A protein surface that mixes oily side chains with charged ones poses a double problem: a partner must cover the former without stranding the latter away from water. The target here, an SRPBCC domain-containing protein from Actinacidiphila, presents such a site, with leucines and a valine set among acidic residues and arginines.

Target sequence: MTSDNSYTKTLSLAATREEVFAALTDPDQVTAWWSAKSTTGSGETGGELQITFGTEEQPTVMRVLAAHRPDVVVWEVTSSPLIPDWEGTRPTFTMTTTDGGCRLDFTHHGLVPTLECFELCNVDWRRFLVRLGAHAEQHG

The starting design, a 64-residue minibinder: MEKALRYLARMAEKVLKKGKADKWTIQYFYDRLIYFMDKYPDKNSKLFKKAKKYAEEFKKLLNQ

The predicted pose of the binder on its target:
């Protein structure tokens, strides 16, 4: 039983696991739901996603530690210009099939209550995950 | 609320000093500043007043 108190959120989505997985691993889909300018790289295990939201000099970078189709995606944040406290943390997505589509269990490992950004990042993920879910449901 | 608003104000200051924030970034900071200011209890604090100043600067940029 892990007691690190990392941020967690569970969503019930009307999308399949495969649709959510595609939204997390296809760079064009990442661009769409995150409202970014562009995303380059690879969403497959061992790859790296470079996400540019605008004109910033450095992208947000996610190293893909695991992409196990269709049910697990694990990122490690290696560069986070907007929210530096994210660096070294691991957004982790687990998808389980349900009667209505998919249960998404999100854990941002390392995003813990002692971080100064914790409450801000709670708001961030609530809004980002709504966008991800809406995209996956519409795109399917 | 104080930790989040302090963190947000610090990041907002860095962005405003660079003077070349894109629309996504401007919208992000404006929205989050308003959210946390609304919930912050001490509207007379130095922190709140700083956050309000930055929010007004971002709002001005959104109107350009």
């Amino acid at each position: 039983m892990t007691s690190d108190n990392s941020y967690t959120k569970t969503l019930s989505l009307a999308a399949t696991r495969e649709e959510v997985f595609a939204a997390l691993t296809d760079p064009d889909q990442v661009t769409a739901w995150w409202s970014a300018k562009s995303t380059t790289g690879s969403g497959e295990t061992g790859g790296e996603l470079q996400i540019t939201f605008g004109t910033e000099e450095q992208p947000t970078v996610m190293r893909v530690l695991a992409a196990h189709r269709p049910d697990v995606v694990v990122w490690e944040v290696t560069s986070s210009p907007l929210i530096p406290d994210w660096e070294g943390t691991r957004p982790t997505f687990t998808m389980t099939t349900t009667d209505g589509g998919c249960r998404l269990d999100f854990t941002h490992h390392g995003l813990v209550p002692t971080l100064e950004c914790f409450e801000l990042c709670n708001v961030d993920w609530r809004r980002f995950l709504v966008r991800l879910g809406a995209h996956a449901e519409q795109h399917g | 609320m104080e930790k989040a608003l302090r963190y947000l104000a610090r990041m907002a200051e860095k962005v405003l000093k660079k003077g070349k924030a894109d629309k996504w970034t401007i919208q992000y900071f404006y929205d989050r500043l308003i959210y946390f200011m609304d919930k912050y209890p001490d509207k007379n604090s130095k922190l709140f007043k700083k956050a309000k100043k930055y929010a007004e600067e971002f709002k001005k940029l959104l109107n350009q």

All structures and outcomes described here come from computation, not measurement. Each candidate makes one or more swaps in the reference, the best binder design so far, and is compared with it.

## Candidate 1: Arg32 to Leu

Arg32, in the binder's second helix, lies against target Leu120, Val123 and Asp124, forming a salt bridge with Asp124 despite the nearby positive charge of target Arg127. When binding is modelled with leucine here, the result is a large loss relative to the reference.

Leucine still meets target Leu120 and Val123 but not Asp124, and binder Tyr7 and Tyr28 lose some packing. Hydrocarbon alone seems a poor substitute for the charge pair.

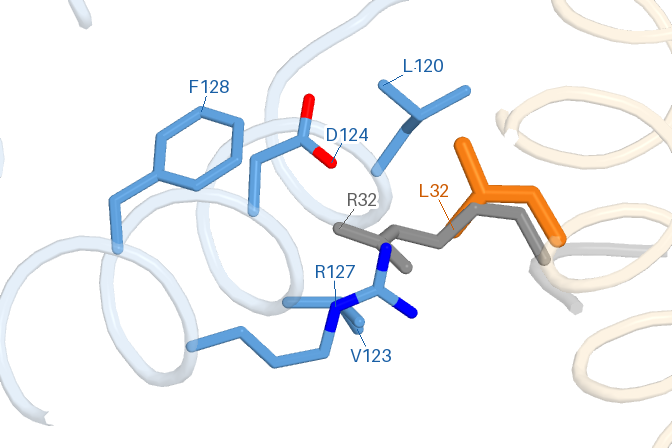
Arg32 to Leu, with the old side chain gray, the new one orange, and target Leu120, Val123, Asp124, Arg127 and Phe128 blue. These views use one predicted model apiece and draw its polar contacts as dashes; the text counts only contacts that most of the models share.

## Candidate 2: Asp31 to Tyr, Arg32 to Glu

These neighbors in the second helix form salt bridges, Asp31 with target Arg127 and Arg32 with target Asp124. Predicted affinity following both swaps turns out far lower.

No reliable bound arrangement emerges. Removing both bridges and placing an acid opposite target Asp124 is a plausible cause, though the swaps cannot be judged separately.

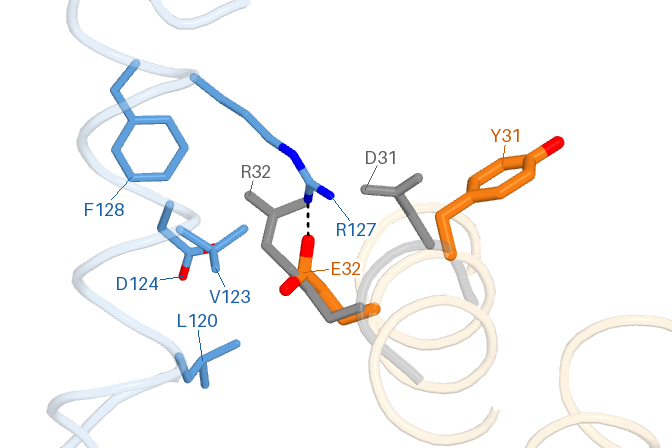
Asp31 to Tyr and Arg32 to Glu, with target Leu120, Val123, Asp124 and Arg127.

## Candidate 3: Arg10 to Glu, Tyr28 to Phe

Arg10, in the first helix, pairs with target Glu116. Tyr28, in the second, rests on target Leu82 and hydrogen-bonds to Asp124. Modelled with the target, this candidate appears a much weaker binder.

Its placement is too uncertain to assign contacts. Repulsion from target Glu116, loss of the tyrosine hydroxyl, or both could be responsible.

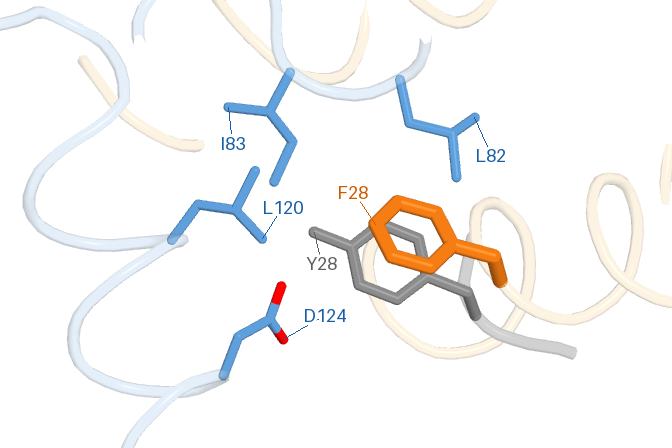
Tyr28 to Phe, with target Leu82, Ile83, Leu120 and Asp124.

## Candidate 4: Tyr35 to Lys

Tyr35, in the second helix, touches target Val123 and hydrogen-bonds to Arg126. Relative to the reference, predicted binding deteriorates.

Lysine keeps the valine contact but brings a positive charge close to target Arg126, probably trading an attraction for a repulsion. Binder Arg32 also loses its packing against target Asp124.

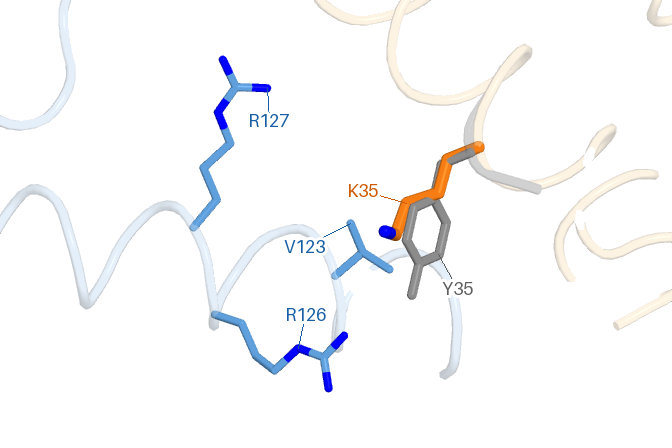
Tyr35 to Lys, with target Val123, Arg126 and Arg127.

## Candidate 5: Lys20 to His

Lys20, in the loop between the first two helices, makes a backbone hydrogen bond to target Thr55. Assessed against the target, the histidine candidate shows essentially no change in computed affinity.

His20 has no persistent contact, suggesting that the bond contributes little. The starting design remains the reference.

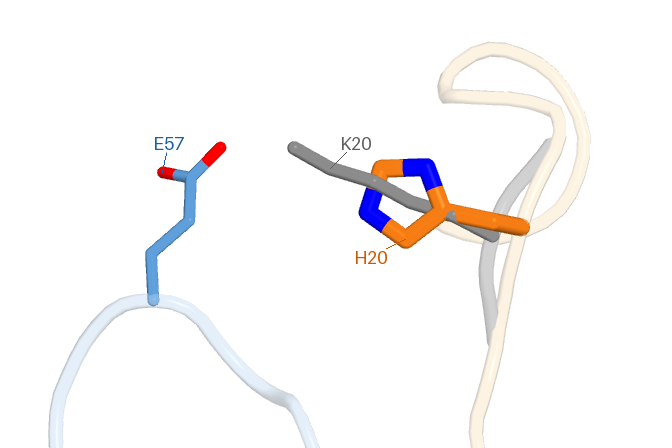
Lys20 to His, with target Glu57.

## Candidate 6: Asp31 to Asn, Phe36 to Tyr

Asp31 pairs with target Arg127, while Phe36, farther along the second helix, covers target Glu119, Leu120 and Val123. With these swaps, the binder is predicted to rank far below the reference.

The complex cannot be modelled with confidence. Both changes preserve approximate shape, but one removes a charge and the other may force a hydroxyl onto a largely nonpolar patch. Either could be costly.

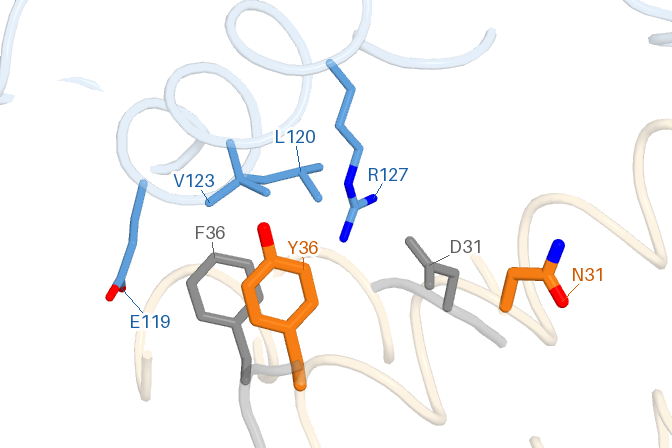
Asp31 to Asn and Phe36 to Tyr, with target Glu119, Leu120, Val123 and Arg127.

## Candidate 7: Ala4 to Leu, Phe36 to Met

Ala4, in the first helix, touches target Glu119, at the edge of the patch under binder Phe36. When binding is computed for this pair of swaps, the result is a large loss.

No dependable binding geometry is found. Leucine may crowd a space suited to a methyl group, or flexible methionine may cover the patch less well than a ring.

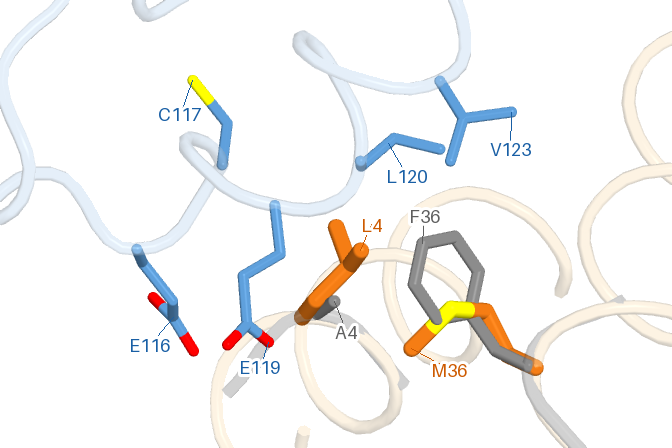
Ala4 to Leu and Phe36 to Met, laid onto the earlier design's pose, with target Glu116, Glu119, Leu120 and Val123.

## Candidate 8: Val15 to Trp, Tyr40 to Leu

Neither Val15, in the first helix, nor Tyr40, in a loop, has lasting contact with the target. Predicted affinity following the swaps turns out higher, and both are carried into the new reference.

Trp15 reaches target Glu56 and Leu82, whereas Leu40 stays out of the interface. The extra surface covered by the indole is a likely explanation, but an indirect contribution from Leu40 cannot be excluded.

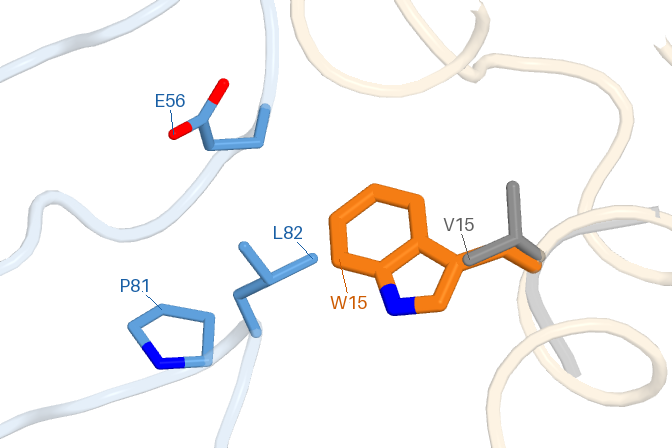
Val15 to Trp, with target Glu56, Pro81 and Leu82.

## Candidate 9: Arg32 to Tyr

Arg32 still spans target Leu120 and Val123 and pairs with Asp124. In the modelled complex, the tyrosine candidate seems a far weaker binder.

Tyrosine touches the same residues and hydrogen-bonds to target Asp124 and Arg127, yet these neutral bonds apparently do not replace the salt bridge. Losses elsewhere may also matter: binder Tyr7 leaves target Ile83 and Asp85, and binder Trp24 loses its hydrogen bond to the backbone of target Trp34.

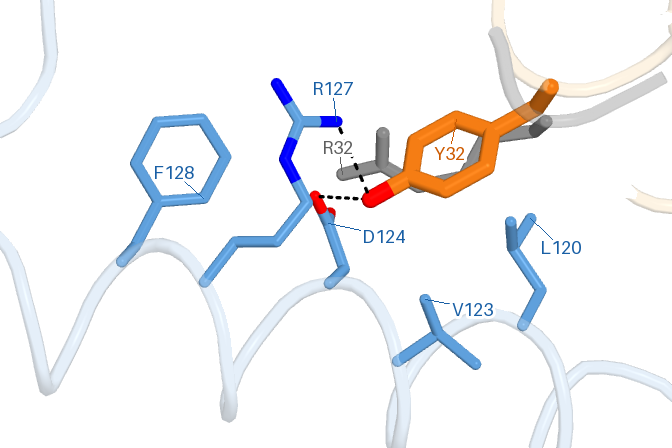
Arg32 to Tyr, with target Leu120, Val123, Asp124 and Arg127.

## Candidate 10: Tyr7 to Phe

Tyr7, in the first helix, sits among target Ile83, Asp85, Glu116, Cys117 and Leu120. Relative to the reference, computed binding persists about unchanged.

Phenylalanine retains all these neighbors except Asp85, so the ring probably matters more than the hydroxyl. The reference keeps tyrosine.

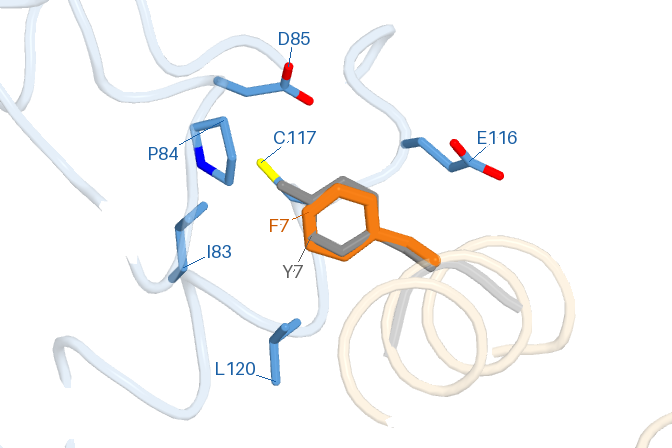
Tyr7 to Phe, with target Ile83, Asp85, Glu116, Cys117 and Leu120.

## Candidate 11: Asp22 to Ser

Asp22, in the loop before the second helix, touches target Gly54 and lies near another acid, target Glu56. Evaluated against the target, the serine candidate gains predicted affinity and becomes the reference.

Ser22 settles against target Glu57, with both backbone and side-chain hydrogen bonds, and binder Thr25 bonds to the same glutamate. Replacing a carboxylate with a hydroxyl likely relieves repulsion while supplying a donor that this acidic loop can use.

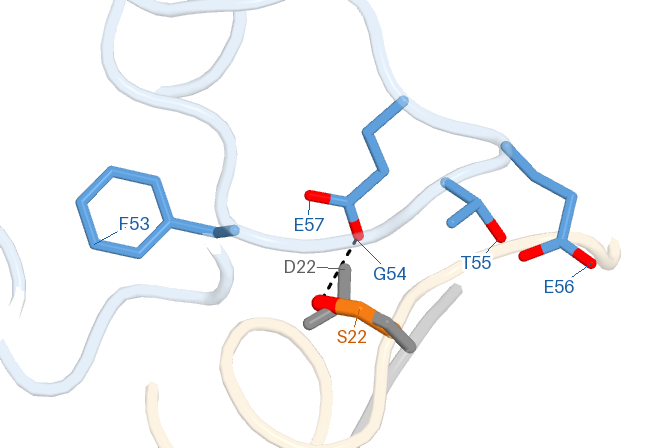
Asp22 to Ser, with target Phe53, Gly54, Thr55, Glu56 and Glu57.

## Candidate 12: Asp31 to Arg

In the current reference, Asp31 only grazes target Arg127. With arginine here, the binder is expected to rank alongside the reference, and the swap is not kept.

Arg31 finds no stable partner. Tolerance of a charge reversal suggests that this position contributes little, at least in this design.

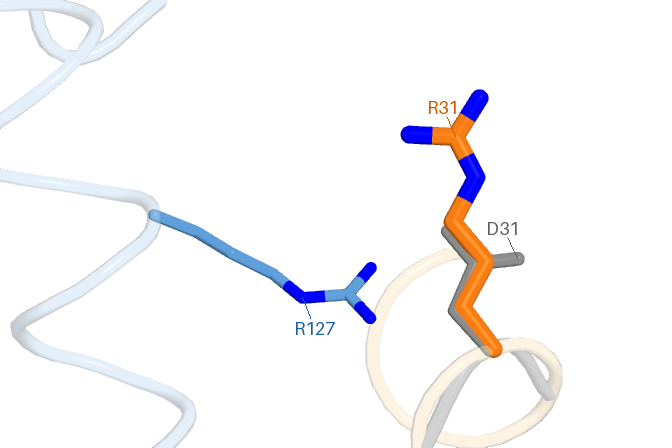
Asp31 to Arg, with target Arg127.

## Candidate 13: Lys3 to Met, Ala4 to Arg

Early in the first helix, Lys3 leans on target Glu116, and Ala4 on target Glu119 and Leu120. Modelled affinity after these swaps proves much lower.

Arg4 forms a salt bridge with target Glu119 but no longer meets Leu120, and Met3 disengages. Binder Tyr7 and Arg32 also lose packing. Bulk at position 4 may pry the surfaces apart, although neither swap is isolated.

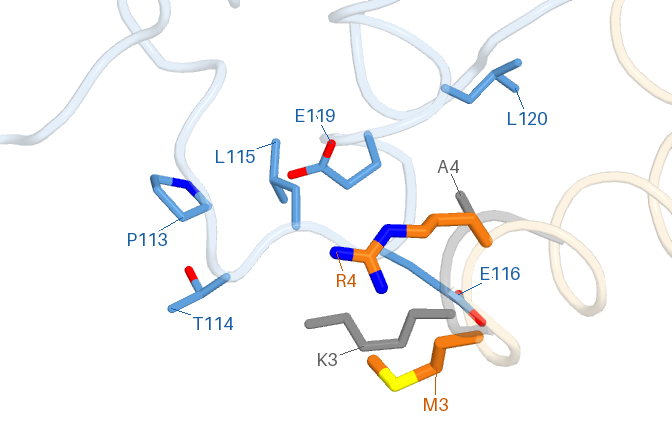
Lys3 to Met and Ala4 to Arg, with target Glu116, Glu119 and Leu120.

## Candidate 14: Ala21 to Arg, Phe36 to Val

Ala21, in the connecting loop, just brushes target Glu57, while Phe36 covers target Glu119, Leu120 and Val123. Compared with the reference, predicted binding declines.

Arg21 makes only glancing contact with target Glu56 and Glu57, and Val36 has no consistent contact. Valine is probably too short to reach the patch, though the arginine may share responsibility.

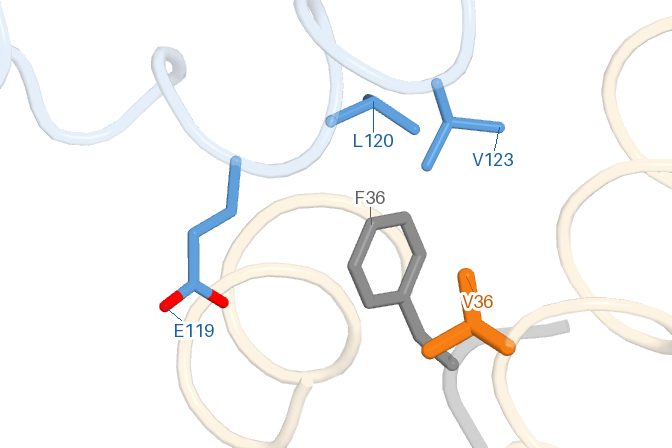
Phe36 to Val, with target Glu119, Leu120 and Val123.

## Candidate 15: Lys3 to Ile

Lys3 rests against target Glu116 without forming a salt bridge. Set against the target, the isoleucine candidate shows no appreciable change in computed affinity, so lysine stays.

Isoleucine preserves the contact, which suggests that packing here does not depend on a positive charge.

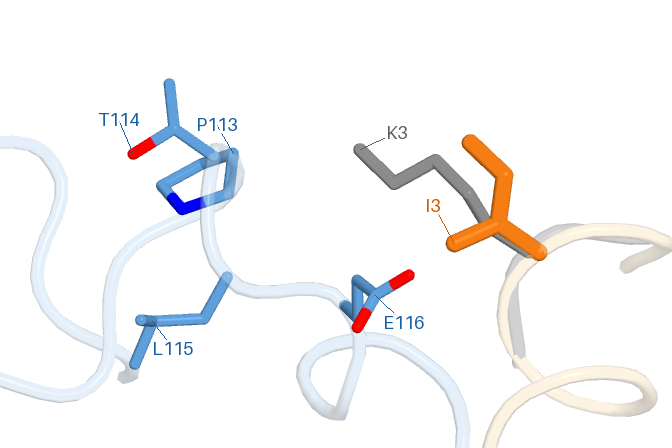
Lys3 to Ile, with target Pro113, Thr114, Leu115 and Glu116.

## Candidate 16: Tyr28 to Phe, Phe36 to Trp

Tyr28 touches target Leu82 and hydrogen-bonds to Asp124, while Phe36 lies over target Glu119, Leu120 and Val123. With both rings exchanged, the binder is predicted to fall far below the reference.

Phe28 keeps target Leu82 but loses Asp124. Trp36 retains its neighbors, while binder Trp24 parts from target Phe128 and binder Arg32 from target Val123. The missing hydroxyl, displacement by the larger ring, or both may explain the loss.

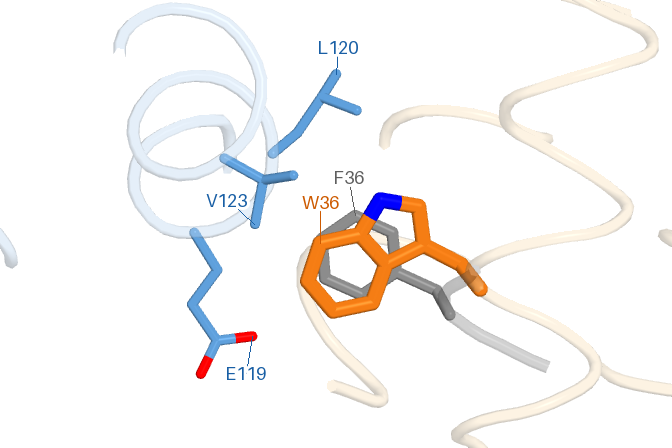
Phe36 to Trp, with target Glu119, Leu120 and Val123.

## What the site asks of a binder

The best design is candidate 11, which carries Val15 to Trp, Asp22 to Ser and Tyr40 to Leu and is predicted to bind far better than the starting design.

Its sequence: MEKALRYLARMAEKWLKKGKASKWTIQYFYDRLIYFMDKLPDKNSKLFKKAKKYAEEFKKLLNQ

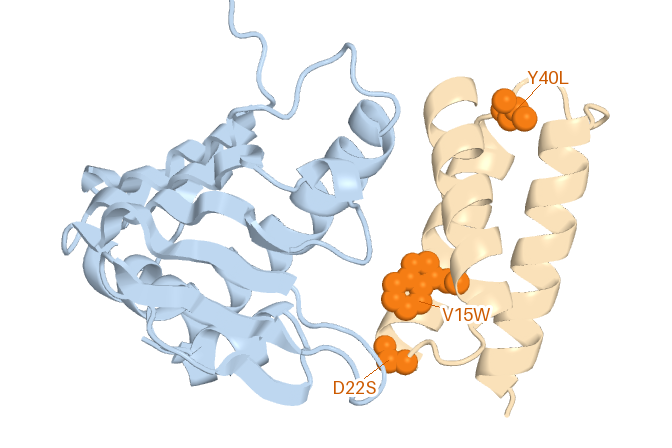
The whole final complex, with the target pale blue, the binder pale orange and the side chains that differ from the start as orange spheres.

The predictions favor an aromatic face over the target's nonpolar residues: binder Tyr7 on target Ile83 and Leu120, binder Trp24, Tyr28 and Phe29 around target Leu82, and binder Phe36 on target Leu120 and Val123. Binder Trp15, introduced together with Leu40, extends that face to target Pro81. Among polar groups, they favor binder Arg32, probably aided by the Tyr28 hydroxyl, opposite target Asp124, and a small neutral donor at position 22 beside target Glu56 and Glu57. The binder tolerates Ile3, Phe7, His20 or Arg31, each tried singly.

The predictions disfavor giving up the Arg32 salt bridge, even for new hydrogen bonds, and placing like charge near the target at positions 22 and 35. They also suggest keeping binder Ala4 small, Arg10 positive and Phe36 unchanged, though these preferences, like that for Tyr28, rest only on paired swaps.